# Editing a nanobody against FliS

Our starting design is a 114-residue nanobody, modelled with all three CDR loops against a mostly helical face of FliS, a flagellar export chaperone from Micrococcaceae. Every structure and binding effect here comes from computation, not experiment.

Target: MMNPALKRAQLNREAILSASPARLLTMLYDRLLVDLNRAEAAQLSGNWPAASENLVHAQSIIAELISSLNSDLWSGATQLHSLYAFSTQLLIDANIKRDPALTRQAITLMEPLRQTWHEAASAPAVPVVGGEHIG

Starting nanobody: DVQLQESGGGLVQAGGSLRLSCAASGSIDDFLILGWWRQAPGKEREFVARIFGGESTYLADSVKGRFTISIDSAENTLALQMNRLKPEDTAVYYCFALALGAYWGQGTQVTVSS

Predicted structure:
Amino acid sequence: MMNPALKRAQLNREAILSASPARLLTMLYDRLLVDLNRAEAAQLSGNWPAASENLVHAQSIIAELISSLNSDLWSGATQLHSLYAFSTQLLIDANIKRDPALTRQAITLMEPLRQTWHEAASAPAVPVVGGEHIG
Amino acid sequence: DVQLQESGGGLVQAGGSLRLSCAASGSIDDFLILGWWRQAPGKEREFVARIFGGESTYLADSVKGRFTISIDSAENTLALQMNRLKPEDTAVYYCFALALGAYWGQGTQVTVSS
């Protein structure tokens, strides 16, 4: 009999492998916003190690979004890549300068995108440009 | 810095139509997201319609089939065509643009009388 922890890991893997590209993107953005909000809260309370941990994790999510972006497949890819690069710099600066306003600025940029991807995941009439690499 | 200016709001009877326009100070083709939100008195601002990457359109369920969003690159404007208006569409309508910043217009009032 498979133990509960092993079964949970197998079920999680199967869910990830079956997710649509839009759903995978929304999961990444949801986690990104969690990291950013935690980082801002940590910065405001002076918990700099926790702030740095969450900001670094957020940067790795943005790196994944950048690597998944296929700039040759749709007209918005250049603008999206620029926004990702700019946001990465904001997070680096937010961490180095211990500046929650820069973290908040990143949240302000990412939240409209998160909403867009959630709507794309539920609205099948809109073409998905670039397939699985749309970031 | 980007300036957004809405126009085309007004008073209209239920079942009527209005066309909102949003002029941008920068090139409208440079924005990742262009769209419209609205806010009725005492309510939170809610999504109406947006264009992503200049190509993909999304509309809120409450306006789908009645509203159309479009870009006119030659006029450098974003438009919202609102047909079969209902009293529930009464709100201040805000233009929104996203690039390396998030920008809002000042809003234009739409009032739909029954």

Numbering runs sequentially along each chain, without an antibody scheme. The binder's L32, I33, F96 and L98 cover a hydrophobic patch formed by target L80, L83, L109, P112 and L113. In CDR2, F52 rests on target W74 and W117, and R50 makes a salt bridge with target E119. Each mutant is compared with the parent sequence, the best design so far.

## T to I at position 57, A to S at position 99

We begin with two light contacts: CDR2's T57 brushes target V126, and CDR3's A99 brushes target L83 and L109. The mutant is expected to enhance affinity and becomes the parent sequence. I57 now also grazes target P127 and V129, S99 keeps alanine's contacts, and binder L100 gains packing on target L83. Isoleucine plausibly suits that valine-rich loop, though either edit could be responsible.

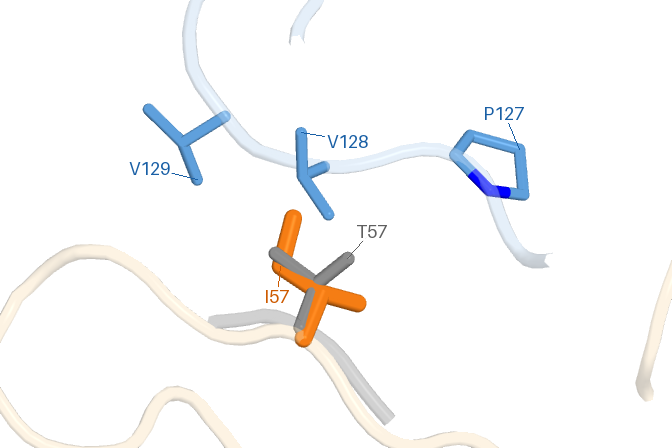
T to I at position 57 beside target P127, V128 and V129, with the old side chain gray, the new one orange and target residues blue. The close-ups each come from a single predicted structure, whose polar contacts are dashed; a bond that most other predictions lack is treated as absent in the text.

## G to S at position 53, S to G at position 99

G53, in CDR2, makes a backbone hydrogen bond to target S75, while S99 lightly touches target L83 and L109. Together these edits are predicted to destabilize the complex severely. No reliable pose emerges. Serine may fit poorly at 53, or glycine may loosen CDR3.

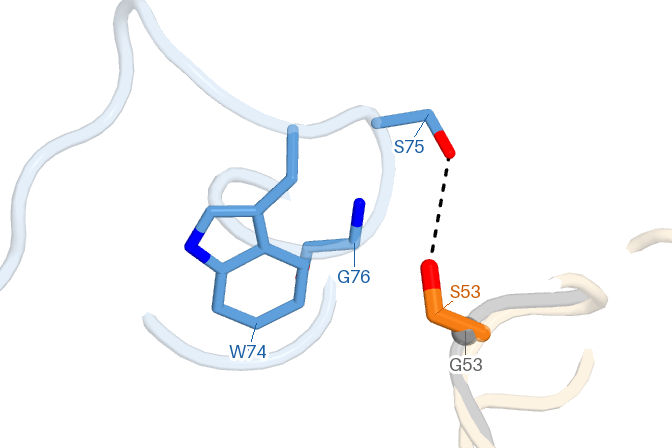
G to S at position 53, with target W74, S75 and G76.

## D to N at position 30, F to I at position 96

CDR1's D30 bonds through its backbone to target Q79, and CDR3's F96 lies against target P112. We expect a large drop in affinity. The model cannot place this mutant confidently. Losing the aromatic ring is a plausible cause, but the pair cannot establish that.

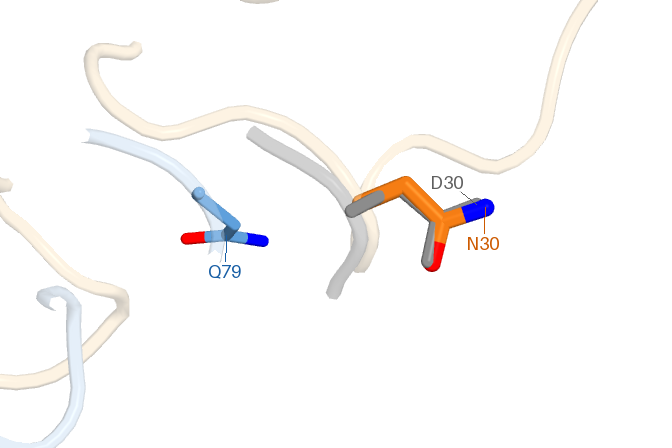
D to N at position 30, with target Q79.

## F to I at position 96

Now only F96, the binder's contact with target P112, changes. This edit alone is predicted to destabilize the complex greatly. Again there is no dependable pose. A flat aromatic ring stacks well against proline, and branched isoleucine probably cannot reproduce that fit.

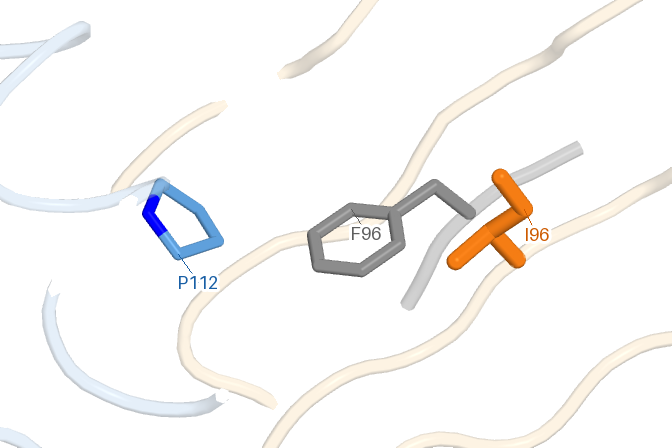
F to I at position 96, with target P112.

## D to Y at position 30, F to Y at position 96

Tyrosine replaces both D30, backbone-bonded to target Q79, and F96, on target P112. Affinity is expected to fall sharply, and the pose becomes uncertain. Position 96 stays aromatic, so perhaps there is no room for a hydroxyl, although the added bulk at 30 could equally be responsible.

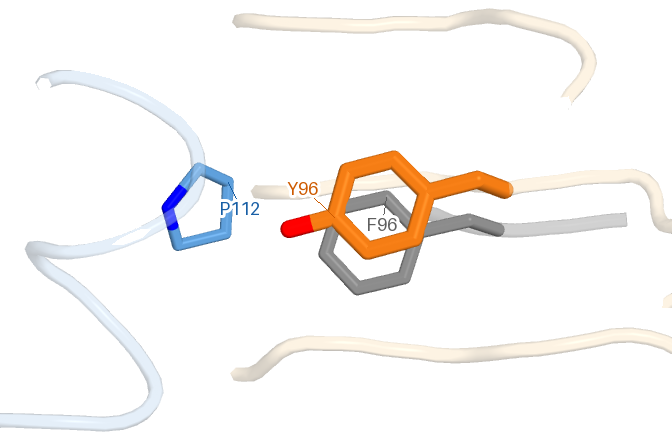
F to Y at position 96, with target P112.

## L to H at position 32

L32, in CDR1, nestles against target Q79, L80 and L113. Histidine here is predicted to destabilize the complex badly. No convincing arrangement results, probably because a polar ring is a poor partner for the target's leucines.

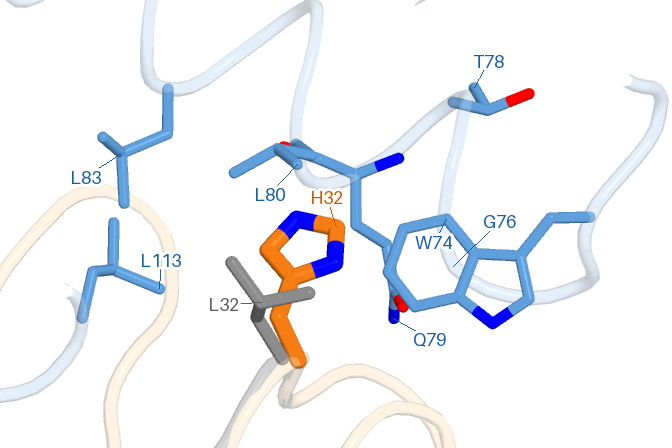
L to H at position 32, overlaid on the parent's pose, with target Q79, L80 and L113.

## D to N at position 30

We return to D30 and its backbone bond to target Q79, this time alone. Expected affinity is essentially unchanged, and the parent sequence stays. N30 keeps the bond, although binder I33 loses its packing on target L113. A backbone contact presumably has little need of the side chain's charge.

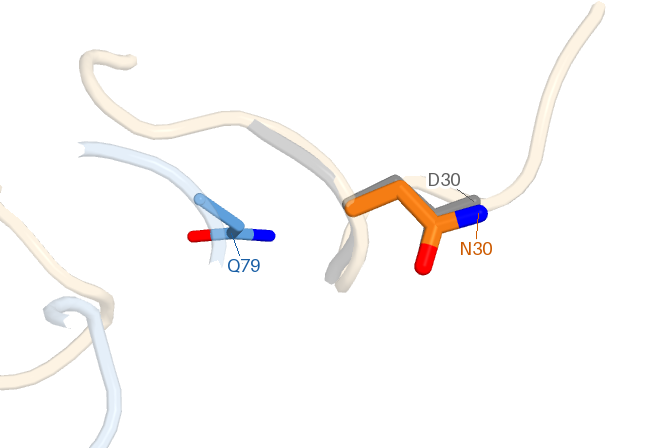
D to N at position 30, with target Q79.

## I to L at position 33, L to Y at position 98

CDR1's I33 sits on target P112 and L113, and CDR3's L98 touches those residues along with L83 and L109. The pair is expected to reduce affinity greatly. We get no trustworthy pose. Both replacements can make hydrophobic contacts, so shape may be the problem, whether tyrosine's bulk or leucine's different branching.

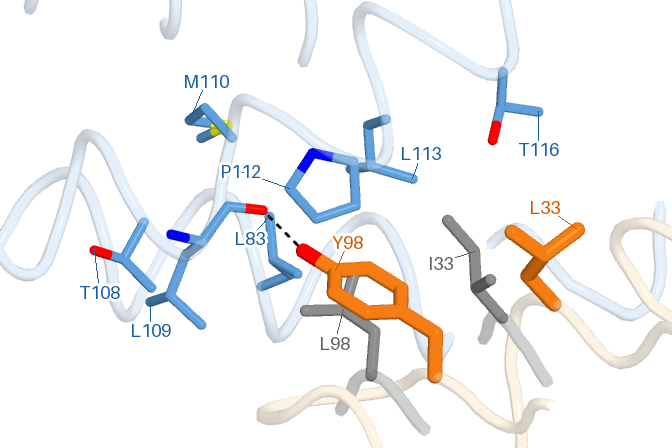
L to Y at position 98 and I to L at position 33, with target L83, L109, P112 and L113.

## F to D at position 31, S to D at position 99

CDR1's F31 only grazes target Q79, as S99 does target L83 and L109. The prediction is a heavily destabilized complex, with no settled pose. A carboxylate beside those leucines could be costly to bury, or F31 may help shape its loop.

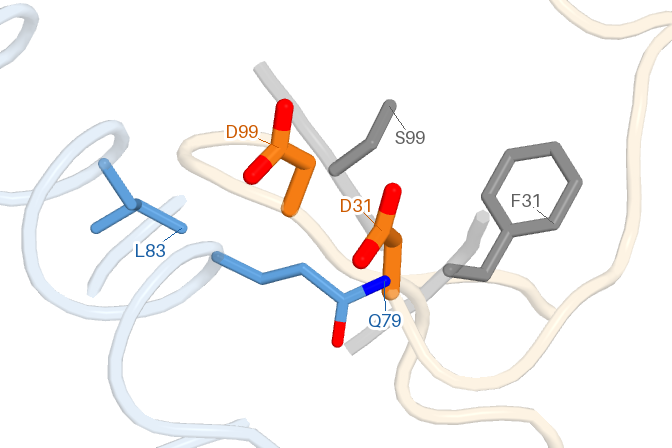
S to D at position 99 and F to D at position 31, overlaid on the parent's pose, with target Q79 and L83.

## F to Y at position 31, Y to E at position 58

F31 has its light contact with target Q79, while CDR2's Y58 spreads across target T116, E119 and A120. This mutant is expected to reduce affinity. Y31 still grazes Q79, but E58 puts negative charge near target E119, and binder D29 loses its backbone bond to Q79. Repulsion and lost aromatic packing are likely reasons, though position 58 is not tested alone.

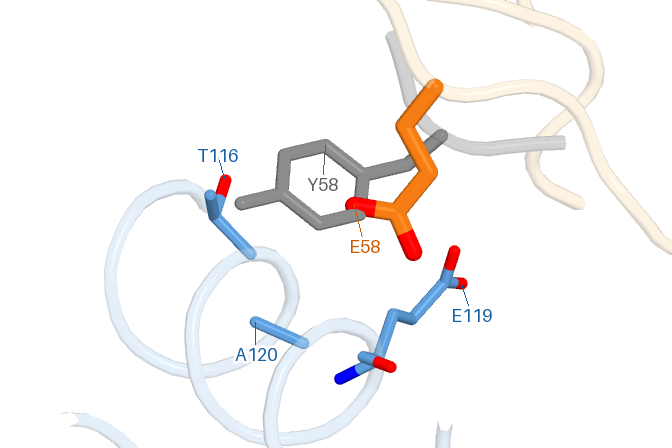
Y to E at position 58, with target T116, E119 and A120.

## G to A at position 53

Here a methyl group is added to G53, whose backbone bonds to target S75. The edit is predicted to stabilize the complex, giving us a new parent sequence. A53 keeps the bond and packs against target W74, although binder L32 loses its packing on target Q79. The methyl probably fills a small hydrophobic space beside the tryptophan.

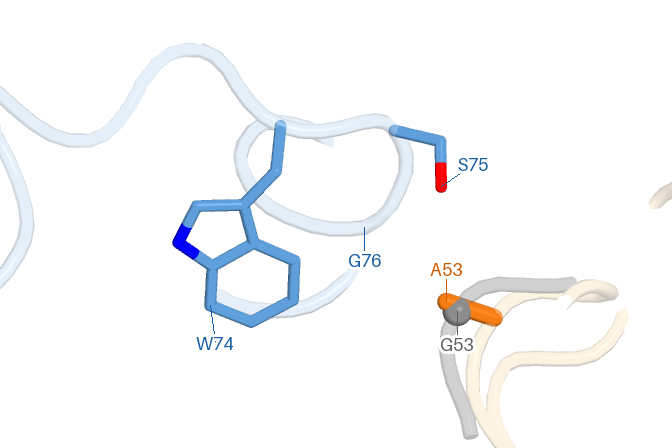
G to A at position 53, with target W74, S75 and G76.

## F to I at position 31, L to Y at position 59

F31 skims target Q79, and CDR2's L59 rests on G135, the target's last residue. Expected affinity goes down. I31 still skims Q79, but Y59 finds no stable contact, the pose shifts, and binder L32 comes off target L113. Either edit might drive that rearrangement.

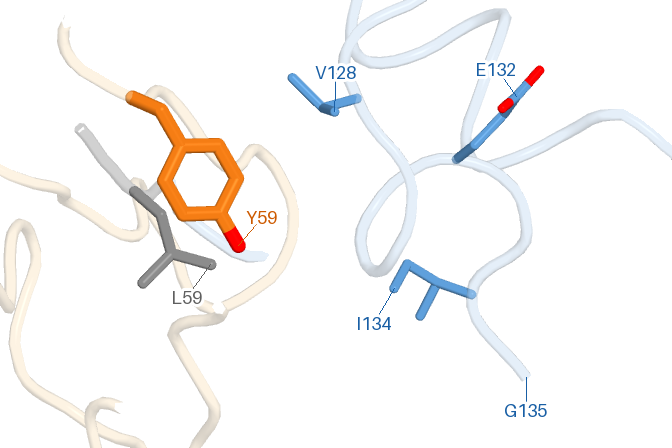
L to Y at position 59, with target V128, E132, I134 and G135.

## R to N at position 50, L to K at position 59

CDR2's R50 hydrogen-bonds to target T116 and the P112 backbone, packs on Q115 and T116, and pairs with E119. L59 lies on target G135. The edits are expected to enhance affinity, and both enter the parent sequence.

N50 keeps only the T116 bond, and K59 lightly touches target E119 and G135. The binder's framework residues W37 and F47 gain packing on target Q115, while its L32 and L98 lose packing on target L113 and L83, respectively. Shorter asparagine may let the framework approach, and lysine may preserve positive charge near E119, but we cannot divide the credit.

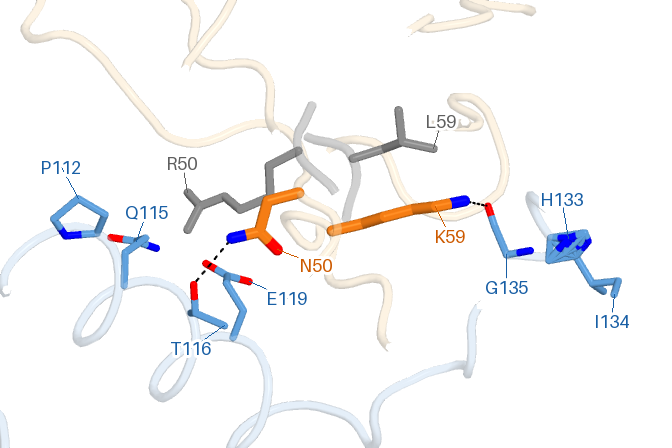
R to N at position 50 and L to K at position 59, with target Q115, T116, E119 and G135.

## L to S at position 100

L100, in CDR3, covers target S82, L83 and F86. Serine is predicted to destabilize the complex substantially. S100 only brushes target F86 and L109, so the small polar side chain probably leaves hydrophobic surface uncovered.

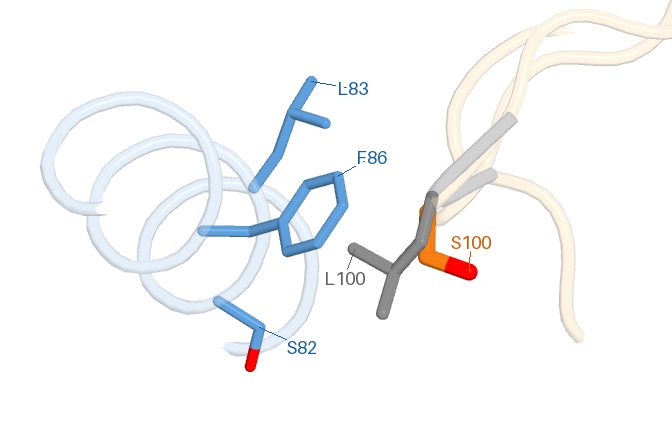
L to S at position 100, with target S82, L83 and F86.

## A to G at position 53, I to T at position 57

These edits restore two starting residues. A53 packs on target W74, while I57 now lies against target V128 and shares a backbone hydrogen bond with V126. Predicted stability is about the same, so we keep the parent sequence. G53 merely grazes target W74, S75 and G76, and T57 has no steady contact. The contacts do not explain why these losses cost so little.

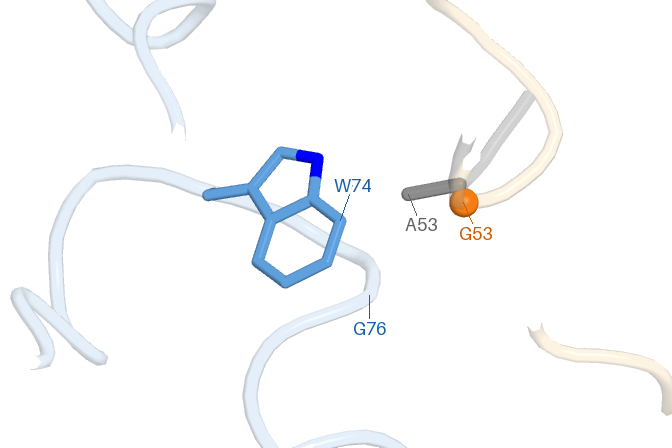
A to G at position 53, with target W74 and G76.

## L to A at position 32, I to T at position 57

L32 now rests on target L80, and I57 on the target's V126 and V128. A steep loss of affinity is expected, and no reliable pose is found. Since T57 was tolerated in the previous mutant, suspicion falls on A32, which may be too short to reach L80.

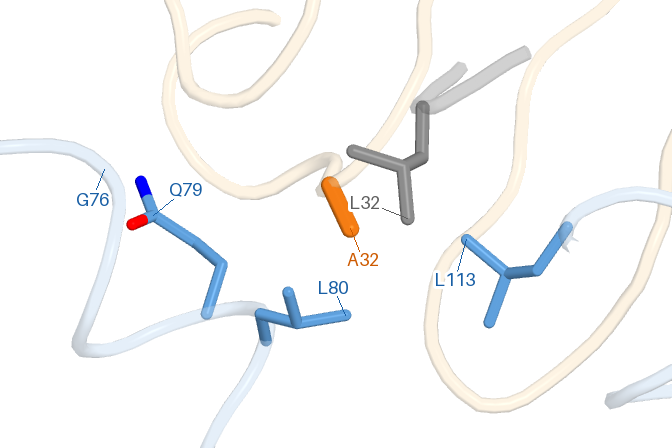
L to A at position 32, with target Q79, L80 and L113.

## S to I at position 56, L to F at position 100

CDR2's S56 lightly touches target A125, V126 and V128, and L100 covers target S82, L83 and F86. The pair is predicted to destabilize the complex strongly. I56 grazes only V128, while F100 keeps all of leucine's partners. Extra bulk at either position may be unwelcome, but the contacts alone do not explain so large an effect.

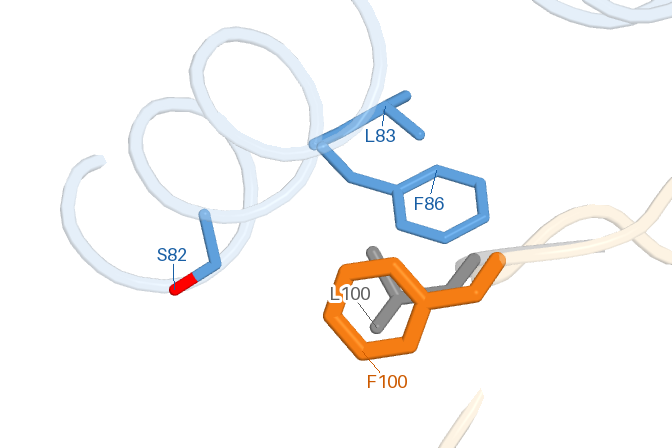
L to F at position 100, with target S82, L83 and F86.

## D to S at position 30, E to L at position 55

Both residues bond through their backbones, CDR1's D30 to target Q79 and CDR2's E55 to target V128. This mutant is expected to reduce affinity greatly, and it has no dependable pose. Backbone bonds could survive such edits, so the cause is unclear; a change in loop shape is one possibility.

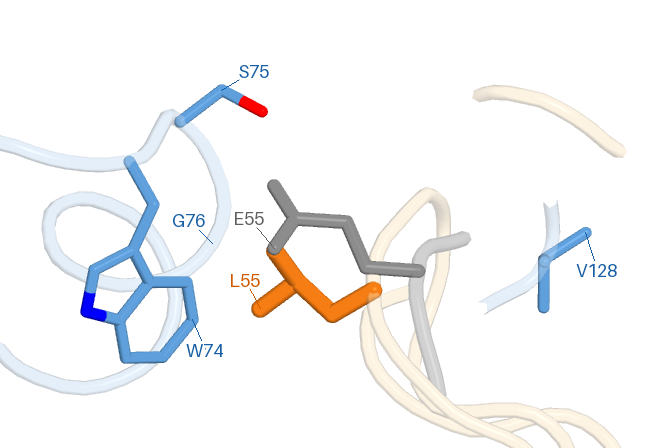
E to L at position 55, overlaid on the parent's pose, with target W74, S75, G76 and V128.

## What FliS wants from a binder

The best design carries N50, A53, I57, K59 and S99. It has a confidently modelled interface and is predicted to form a far more stable complex than the starting nanobody.

Best design: DVQLQESGGGLVQAGGSLRLSCAASGSIDDFLILGWWRQAPGKEREFVANIFAGESIYKADSVKGRFTISIDSAENTLALQMNRLKPEDTAVYYCFALSLGAYWGQGTQVTVSS

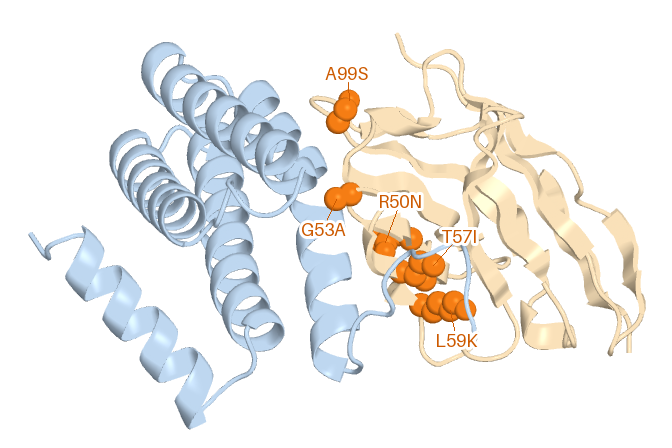
The whole final complex, with the target pale blue, the binder pale orange and side chains that differ from the start as orange spheres.

The predictions favor closely fitted hydrophobic side chains on the target's helices. Single edits make the clearest case for binder L32 on target L80, binder F96 on target P112, and binder L100 on target S82, L83 and F86. Binder I33 and L98, changed only together, also look worth keeping.

In CDR2, the modelled interface uses aromatic F52 against target W74 and W117, and Y58 across target T116, E119 and A120. Small A53 and hydrophobic I57 suit their surroundings, though the final design can spare them. N50 with K59 is favored over the original salt-bridging arrangement, with the framework resting on target Q115.

The predictions argue against polar or undersized side chains on the hydrophobic patch and, more tentatively, against extra bulk there or negative charge beside target E119.